Side-chain chemistry at the interface of a minibinder with the toxin CcdB

Covering a protein surface strips water from it. That is favourable for hydrocarbon groups, but costly for hydroxyls, amides and exposed backbone unless they find new hydrogen-bond partners. The site studied here, on the toxin CcdB from Roseobacteraceae, posed both problems at once, with nonpolar and polar groups spread across strands, loops and a helix. All structures and binding effects described below were predicted by computation, and none should be taken as an experimental result.

Target sequence: MAQYRVYRLQGGELVLDLQTDMIATSTRIVARLVPPEEVGPALKDATPILRVDGRPMLLLTTHMAAVPGAILQDEVQDLSGDSYTILRAVDMVFTGI

Starting minibinder, 82 residues: SKQARIAQKEMNIAYLTRLVQRLYRLLDRYQKKLEEQLKTGKASDPEVRHTAEMIPVTKNLISAFETLHGAVVREYEELVNQ

Here is the predicted structure of the unmutated complex.
């Protein structure tokens, strides 16, 4: 498991690992990636769009969770090339904008 | 080295402590902002709805980062006791 990797969970959900490599621990901070049609209008203003398997997906930075790293087994994509976009969205939530 | 790993865990604990404190201050700001907004506006106003929606979002962030903080503290204690 590594920061900016996308994992598919056993229930089929996609999550993005947000955990900084500087904080190495068995618990990882993740956020869900969901199809745009599943998100209400209010959330879309706070969530960046990232491409996963050629499909646009919304990163739900408003719904971060701490999960056991052991459930992050099925890596499906590396989004480290989008690190600026991802970090900016995370910062927006922490700053209250 | 074990000493370097201990120092890194201590730095991470201090960082997460400050981050959680900042999130509690953010939560307090949203709660107070909502109280002020409701004195002159309605809950249906878009600005008021945004403030109200950010309260549970901030509480969720606090929960997630308190869980991470607890995990780092536990791993630190295990490392120190080796």

The binder presented two helices to the site. The first ran past target I23 and F94 and reached the backbone of target G96. The second crossed the target segment from T62 to A66 and continued towards target T25, S26 and T27. A script chose the mutations, all in the binder, and each variant was built on and compared with the best design so far, termed the incumbent.

The first variant carried N12F, in the first helix, where the asparagine had rested against target I23. It was predicted to improve binding and became the incumbent. The phenylalanine touched both I23 and T25 of the target, although binder Y15 and L16 lost contact with I23 and binder V72 with T25. An aromatic ring probably covered this loop's nonpolar surface better than a small amide could, enough to offset those losses.

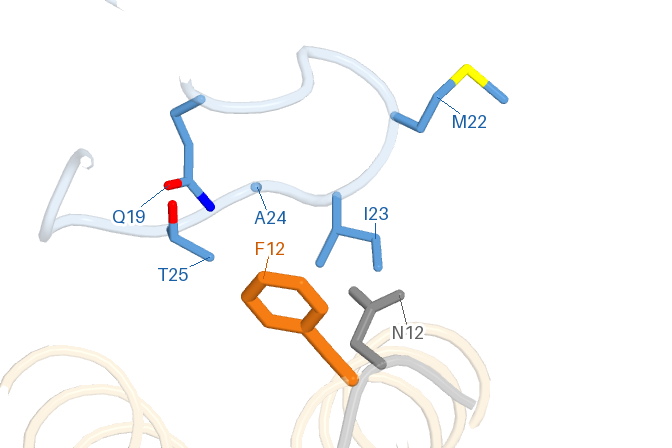
N12F beside target I23 and T25, with the old side chain in gray, the new one in orange and target residues in blue. These views use one predicted model apiece and draw its polar contacts as dashes; some don't hold up in repeat predictions, and the text doesn't count them.

In the second helix, F65L altered a ring that had lain against target I29, M64 and F94. The predicted result was a severe impairment of binding, and the binder could no longer be placed reliably. Leucine is also hydrophobic, so the loss suggested that the size and flat shape of phenylalanine mattered for spanning these residues.

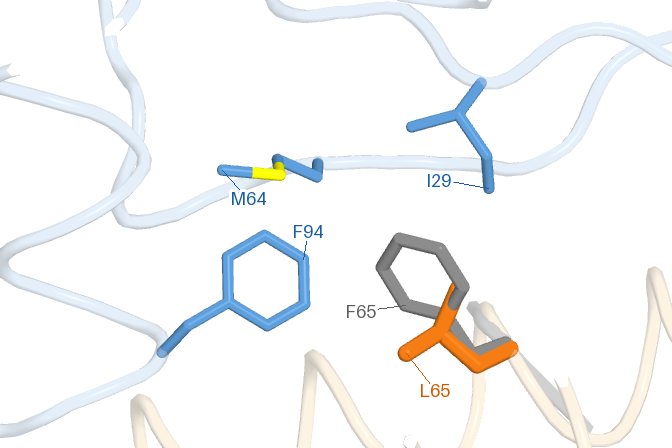
F65L with target I29, M64 and F94.

L19E replaced a first-helix leucine that had contacted target F94. This variant was predicted to impair binding greatly and yielded no dependable model of the complex. A carboxylate pressed against a phenyl face would give up water without compensation, which was the likely cost.

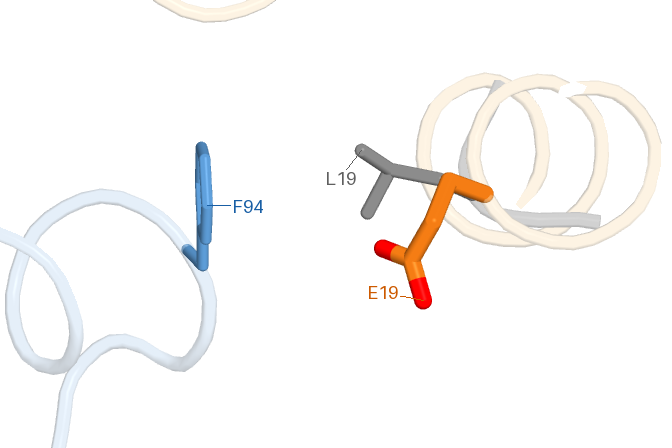
L19E next to target F94.

F65Y added a hydroxyl to the binder ring that sat among target I29, M64 and F94. Binding was predicted to be strongly impaired, with the arrangement of the two chains left uncertain. Aromaticity alone was evidently insufficient, perhaps because this nonpolar cluster offered the hydroxyl neither room nor a partner.

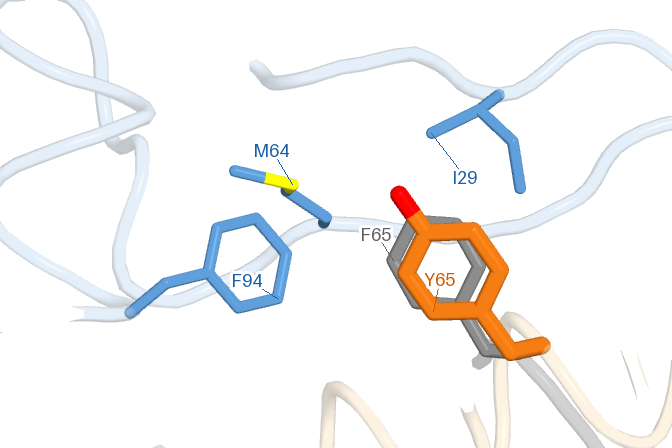
F65Y among target I29, M64 and F94.

One helical turn away, binder L61 had been in contact with target M64, V93 and F94. Changing it to serine, L61S, was predicted to impair binding severely, and no trustworthy complex emerged. The short, polar side chain presumably left uncovered the hydrophobic surface that leucine had buried.

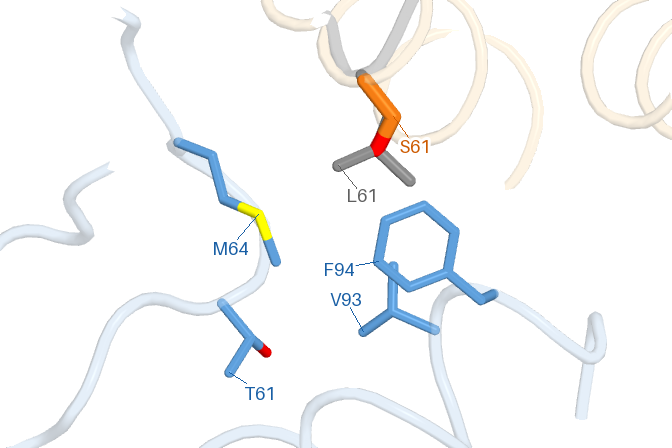
L61S, laid onto the earlier design's pose, with target M64, V93 and F94.

The neighbouring binder residue, N60, had formed a hydrogen bond with the backbone of target M64. With N60S, a large impairment of binding was predicted, and the binder's position became unclear. Serine can form hydrogen bonds too, but it was probably too short to reach the same backbone group.

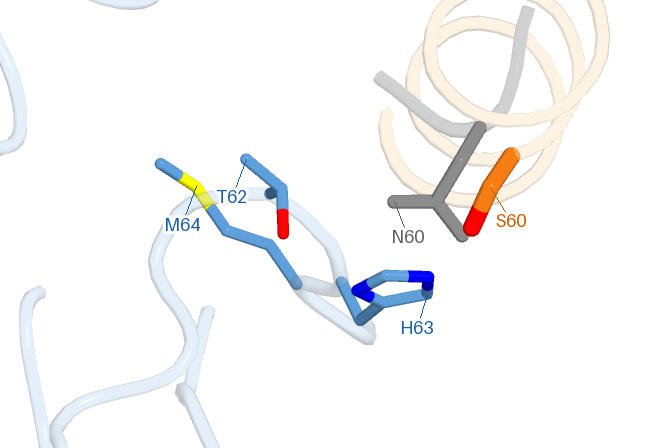
N60S near target T62, H63 and M64.

Further along the second helix, L68V shortened a leucine that had leaned on target T27 and I29. It was predicted to impair binding markedly and gave no reliable binding geometry. Valine branches close to the backbone and is less suited to helices, so it may have fallen short of the target strand while also straining the binder.

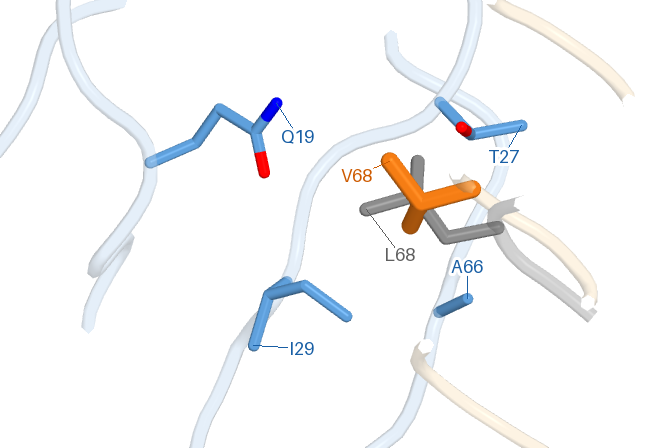
L68V facing target Q19, T27 and I29.

L68Q put an amide in place of the same leucine against target T27 and I29. The variant was predicted to improve binding and took over as incumbent, retaining N12F. Glutamine kept the contact with I29 and formed hydrogen bonds to target Q19 and to both the side chain and backbone of T27, while binder A71 lost its contact with T27. The position appeared to be a boundary, where methylene groups could cover an isoleucine and a polar tip could satisfy the groups beside it.

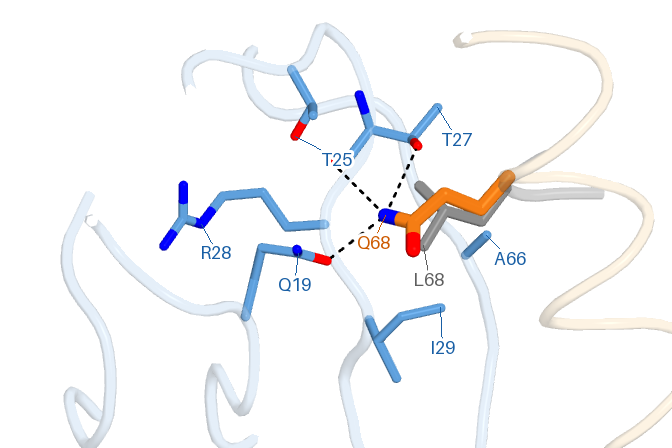
L68Q with target Q19, T27 and I29.

Q68M then exchanged that glutamine, bonded to target Q19 and T27 and touching I29, for a side chain of similar length. The exchange was predicted to impair binding. Methionine lay against target T27, R28 and I29, and binder A71 regained contact with T27, but the hydrogen bonds from position 68 were gone. Reach and packing apparently could not substitute for the amide.

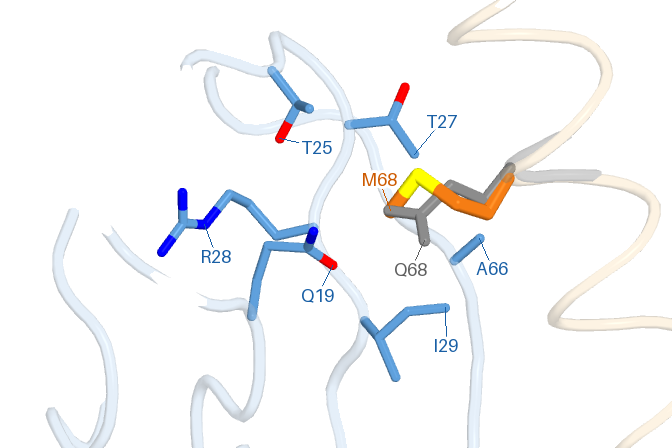
Q68M with target Q19, T27, R28 and I29.

Back in the first helix, R22L changed an arginine that had only grazed target F94. The mutation was predicted to impair binding greatly, and the complex could not be modelled with confidence. So slight a contact did not explain the result. The arginine may have contributed through its charge or by supporting the binder's own fold.

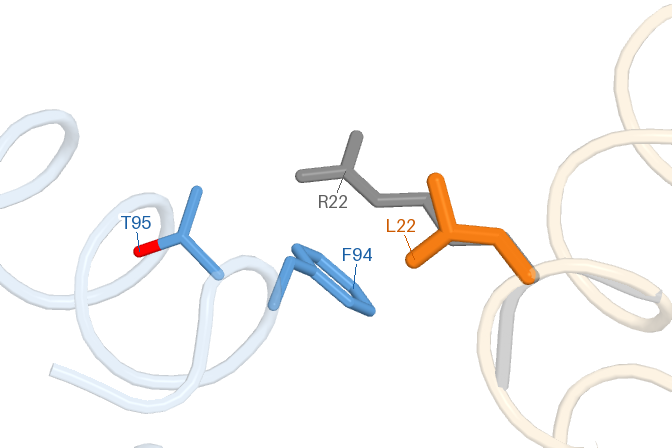
R22L, laid onto the earlier design's pose, near target F94 and T95.

L61R introduced a long, charged side chain where the binder's leucine had met target M64, V93 and F94. Here the prediction was a severe impairment of binding, without a credible placement for the binder. Burying a guanidinium group among these residues would be costly, and together with L61S the result suggested a need for nonpolar bulk.

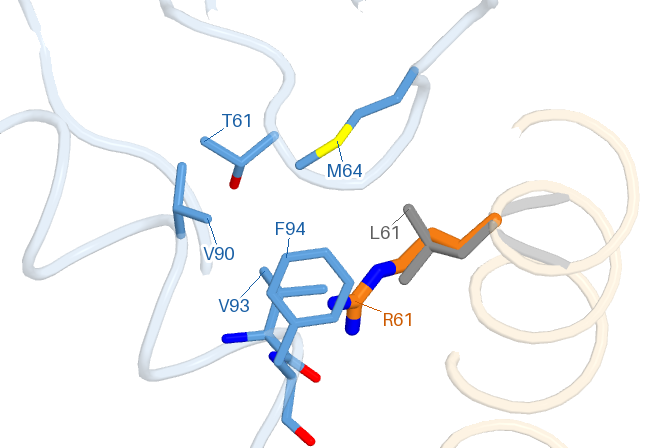
L61R, laid onto the earlier design's pose, with target M64, V93 and F94.

F65H placed a smaller, more polar ring at the binder position that had bridged target I29, M64 and F94. Binding was predicted to be greatly impaired. Histidine touched only F94, and binder Q68 lost its hydrogen bond to the backbone of target T27. Failure to fill the cluster seemed to disturb the seating of the helix, consistent with the leucine and tyrosine variants in pointing to a close fit for phenylalanine.

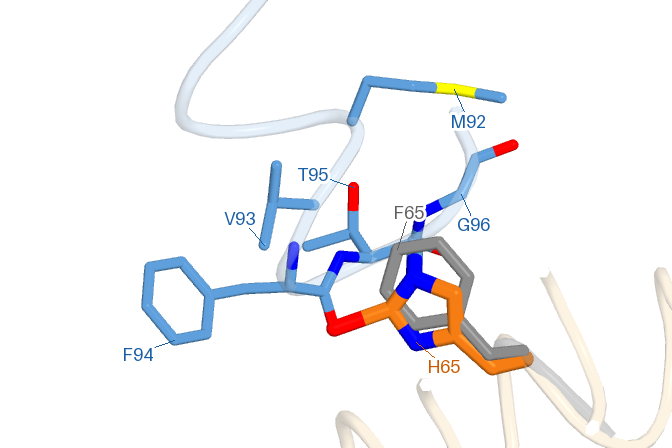
F65H, with the old binder laid onto the new pose, near target V93, F94 and T95.

L19F enlarged the first-helix leucine that rested on target F94. This was predicted to impair binding, though less than glutamate had at the same position. The new ring still touched F94, and binder A71 gained a contact with target T27, so the contacts offered no clear explanation. Possibly the rigid ring fitted the available space less well than leucine.

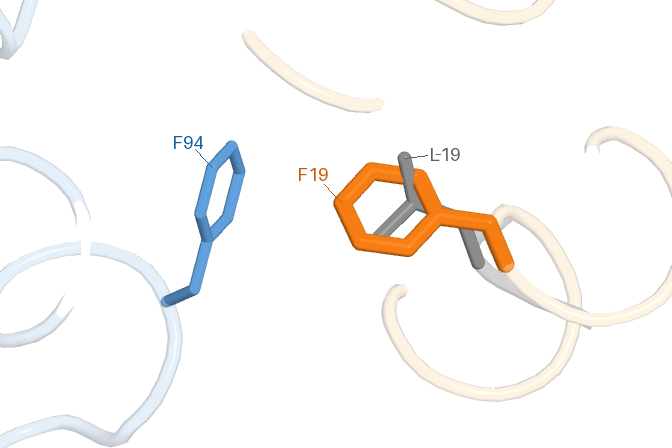
L19F beside target F94.

N60L substituted a hydrocarbon of similar shape for the binder asparagine, which in this incumbent touched target H63 as well as bonding to the M64 backbone. A large impairment of binding was predicted, and no convincing complex was obtained. Since leucine roughly preserved the volume, the missing hydrogen bond was the likeliest cause.

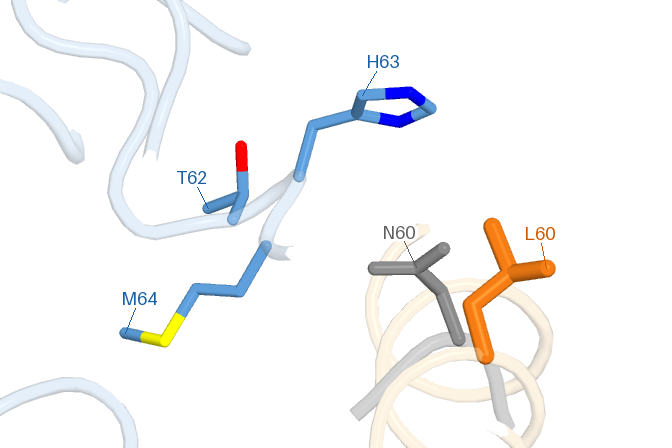
N60L, laid onto the earlier design's pose, with target T62, H63 and M64.

A71T modified a second-helix alanine that had only brushed target S26 and T27. It was predicted to improve binding and joined N12F+L68Q in a new incumbent. The threonine both lay against target T27 and formed a hydrogen bond with it. Binder Q68 also gained packing against T27, whereas binder E75 lost its packing against S26. A small side chain bearing a methyl and a hydroxyl plausibly filled the gap while matching the target threonine's mixed character.

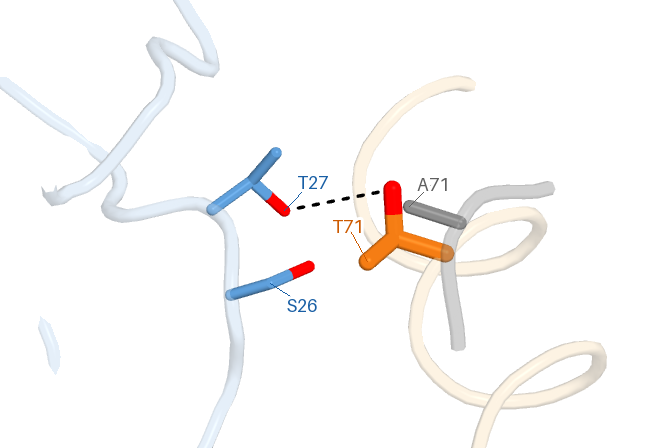
A71T opposite target S26 and T27.

N60W set a bulky indole in place of the binder amide bonded to the backbone of target M64. The variant was predicted to impair binding severely, and its position on the target was uncertain. Tryptophan has a hydrogen-bond donor, but probably could not present it in the same place without crowding. Along with serine and leucine, it suggested that both the length and polarity of asparagine mattered.

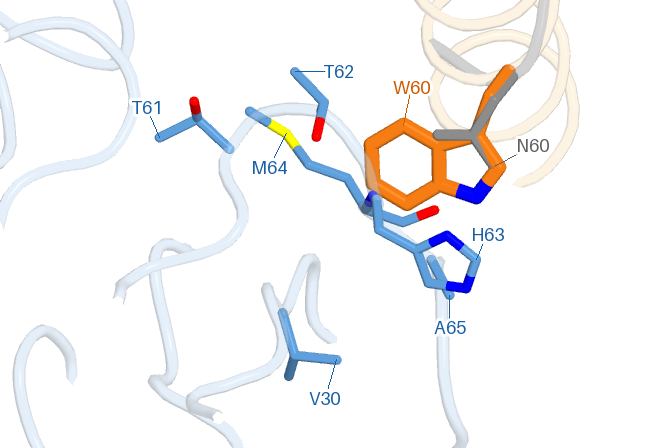
N60W, laid onto the earlier design's pose, with target T62, H63, M64 and A65.

Q68L restored the original leucine, removing the glutamine that bonded to target Q19 and T27 and lay against T27 and I29. The reversion was predicted to impair binding strongly. Leucine touched target Q19 and I29 without hydrogen bonding, and binder T71 also lost its bond to T27. The penalty exceeded the earlier gain from L68Q, hinting that glutamine helped hold T71 in position and that the two worked together.

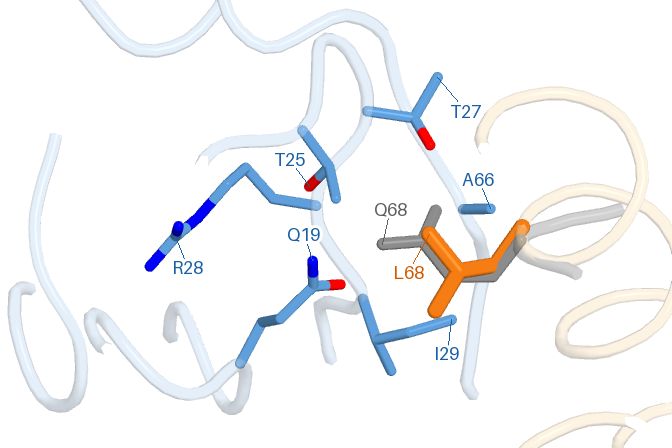
Q68L with target Q19, T27 and I29.

The best design overall was therefore N12F+L68Q+A71T. It was predicted to improve binding greatly over the starting design, and its interface was modelled with confidence.

Final sequence: SKQARIAQKEMFIAYLTRLVQRLYRLLDRYQKKLEEQLKTGKASDPEVRHTAEMIPVTKNLISAFETQHGTVVREYEELVNQ

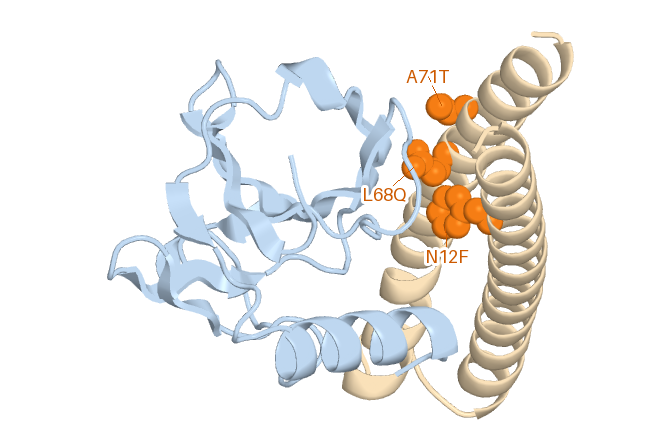
The final complex, with the target in pale blue, the binder in pale orange and side chains that differ from the start as orange spheres.

Taken together, the predictions favoured a closely fitted hydrophobic centre, with binder F65 and L61 covering target I29, M64, V93 and F94, and binder L19 meeting F94 from the other helix. They argued against charge at 19 or 61, a small polar residue at 61, a larger ring at 19, and each tested departure from phenylalanine at 65. An aromatic ring was favoured at binder position 12, which in the final model lay against target Q19, T20 and I23.

Around that centre, the predictions favoured polar side chains of the right length: binder N60 for the backbone of target M64, Q68 for target Q19 and T27, and T71 for T27. Hydrophobic replacements at 60 and 68, and shorter side chains at either, were the changes to avoid. Binder R22 was also best retained, although its role remained unexplained.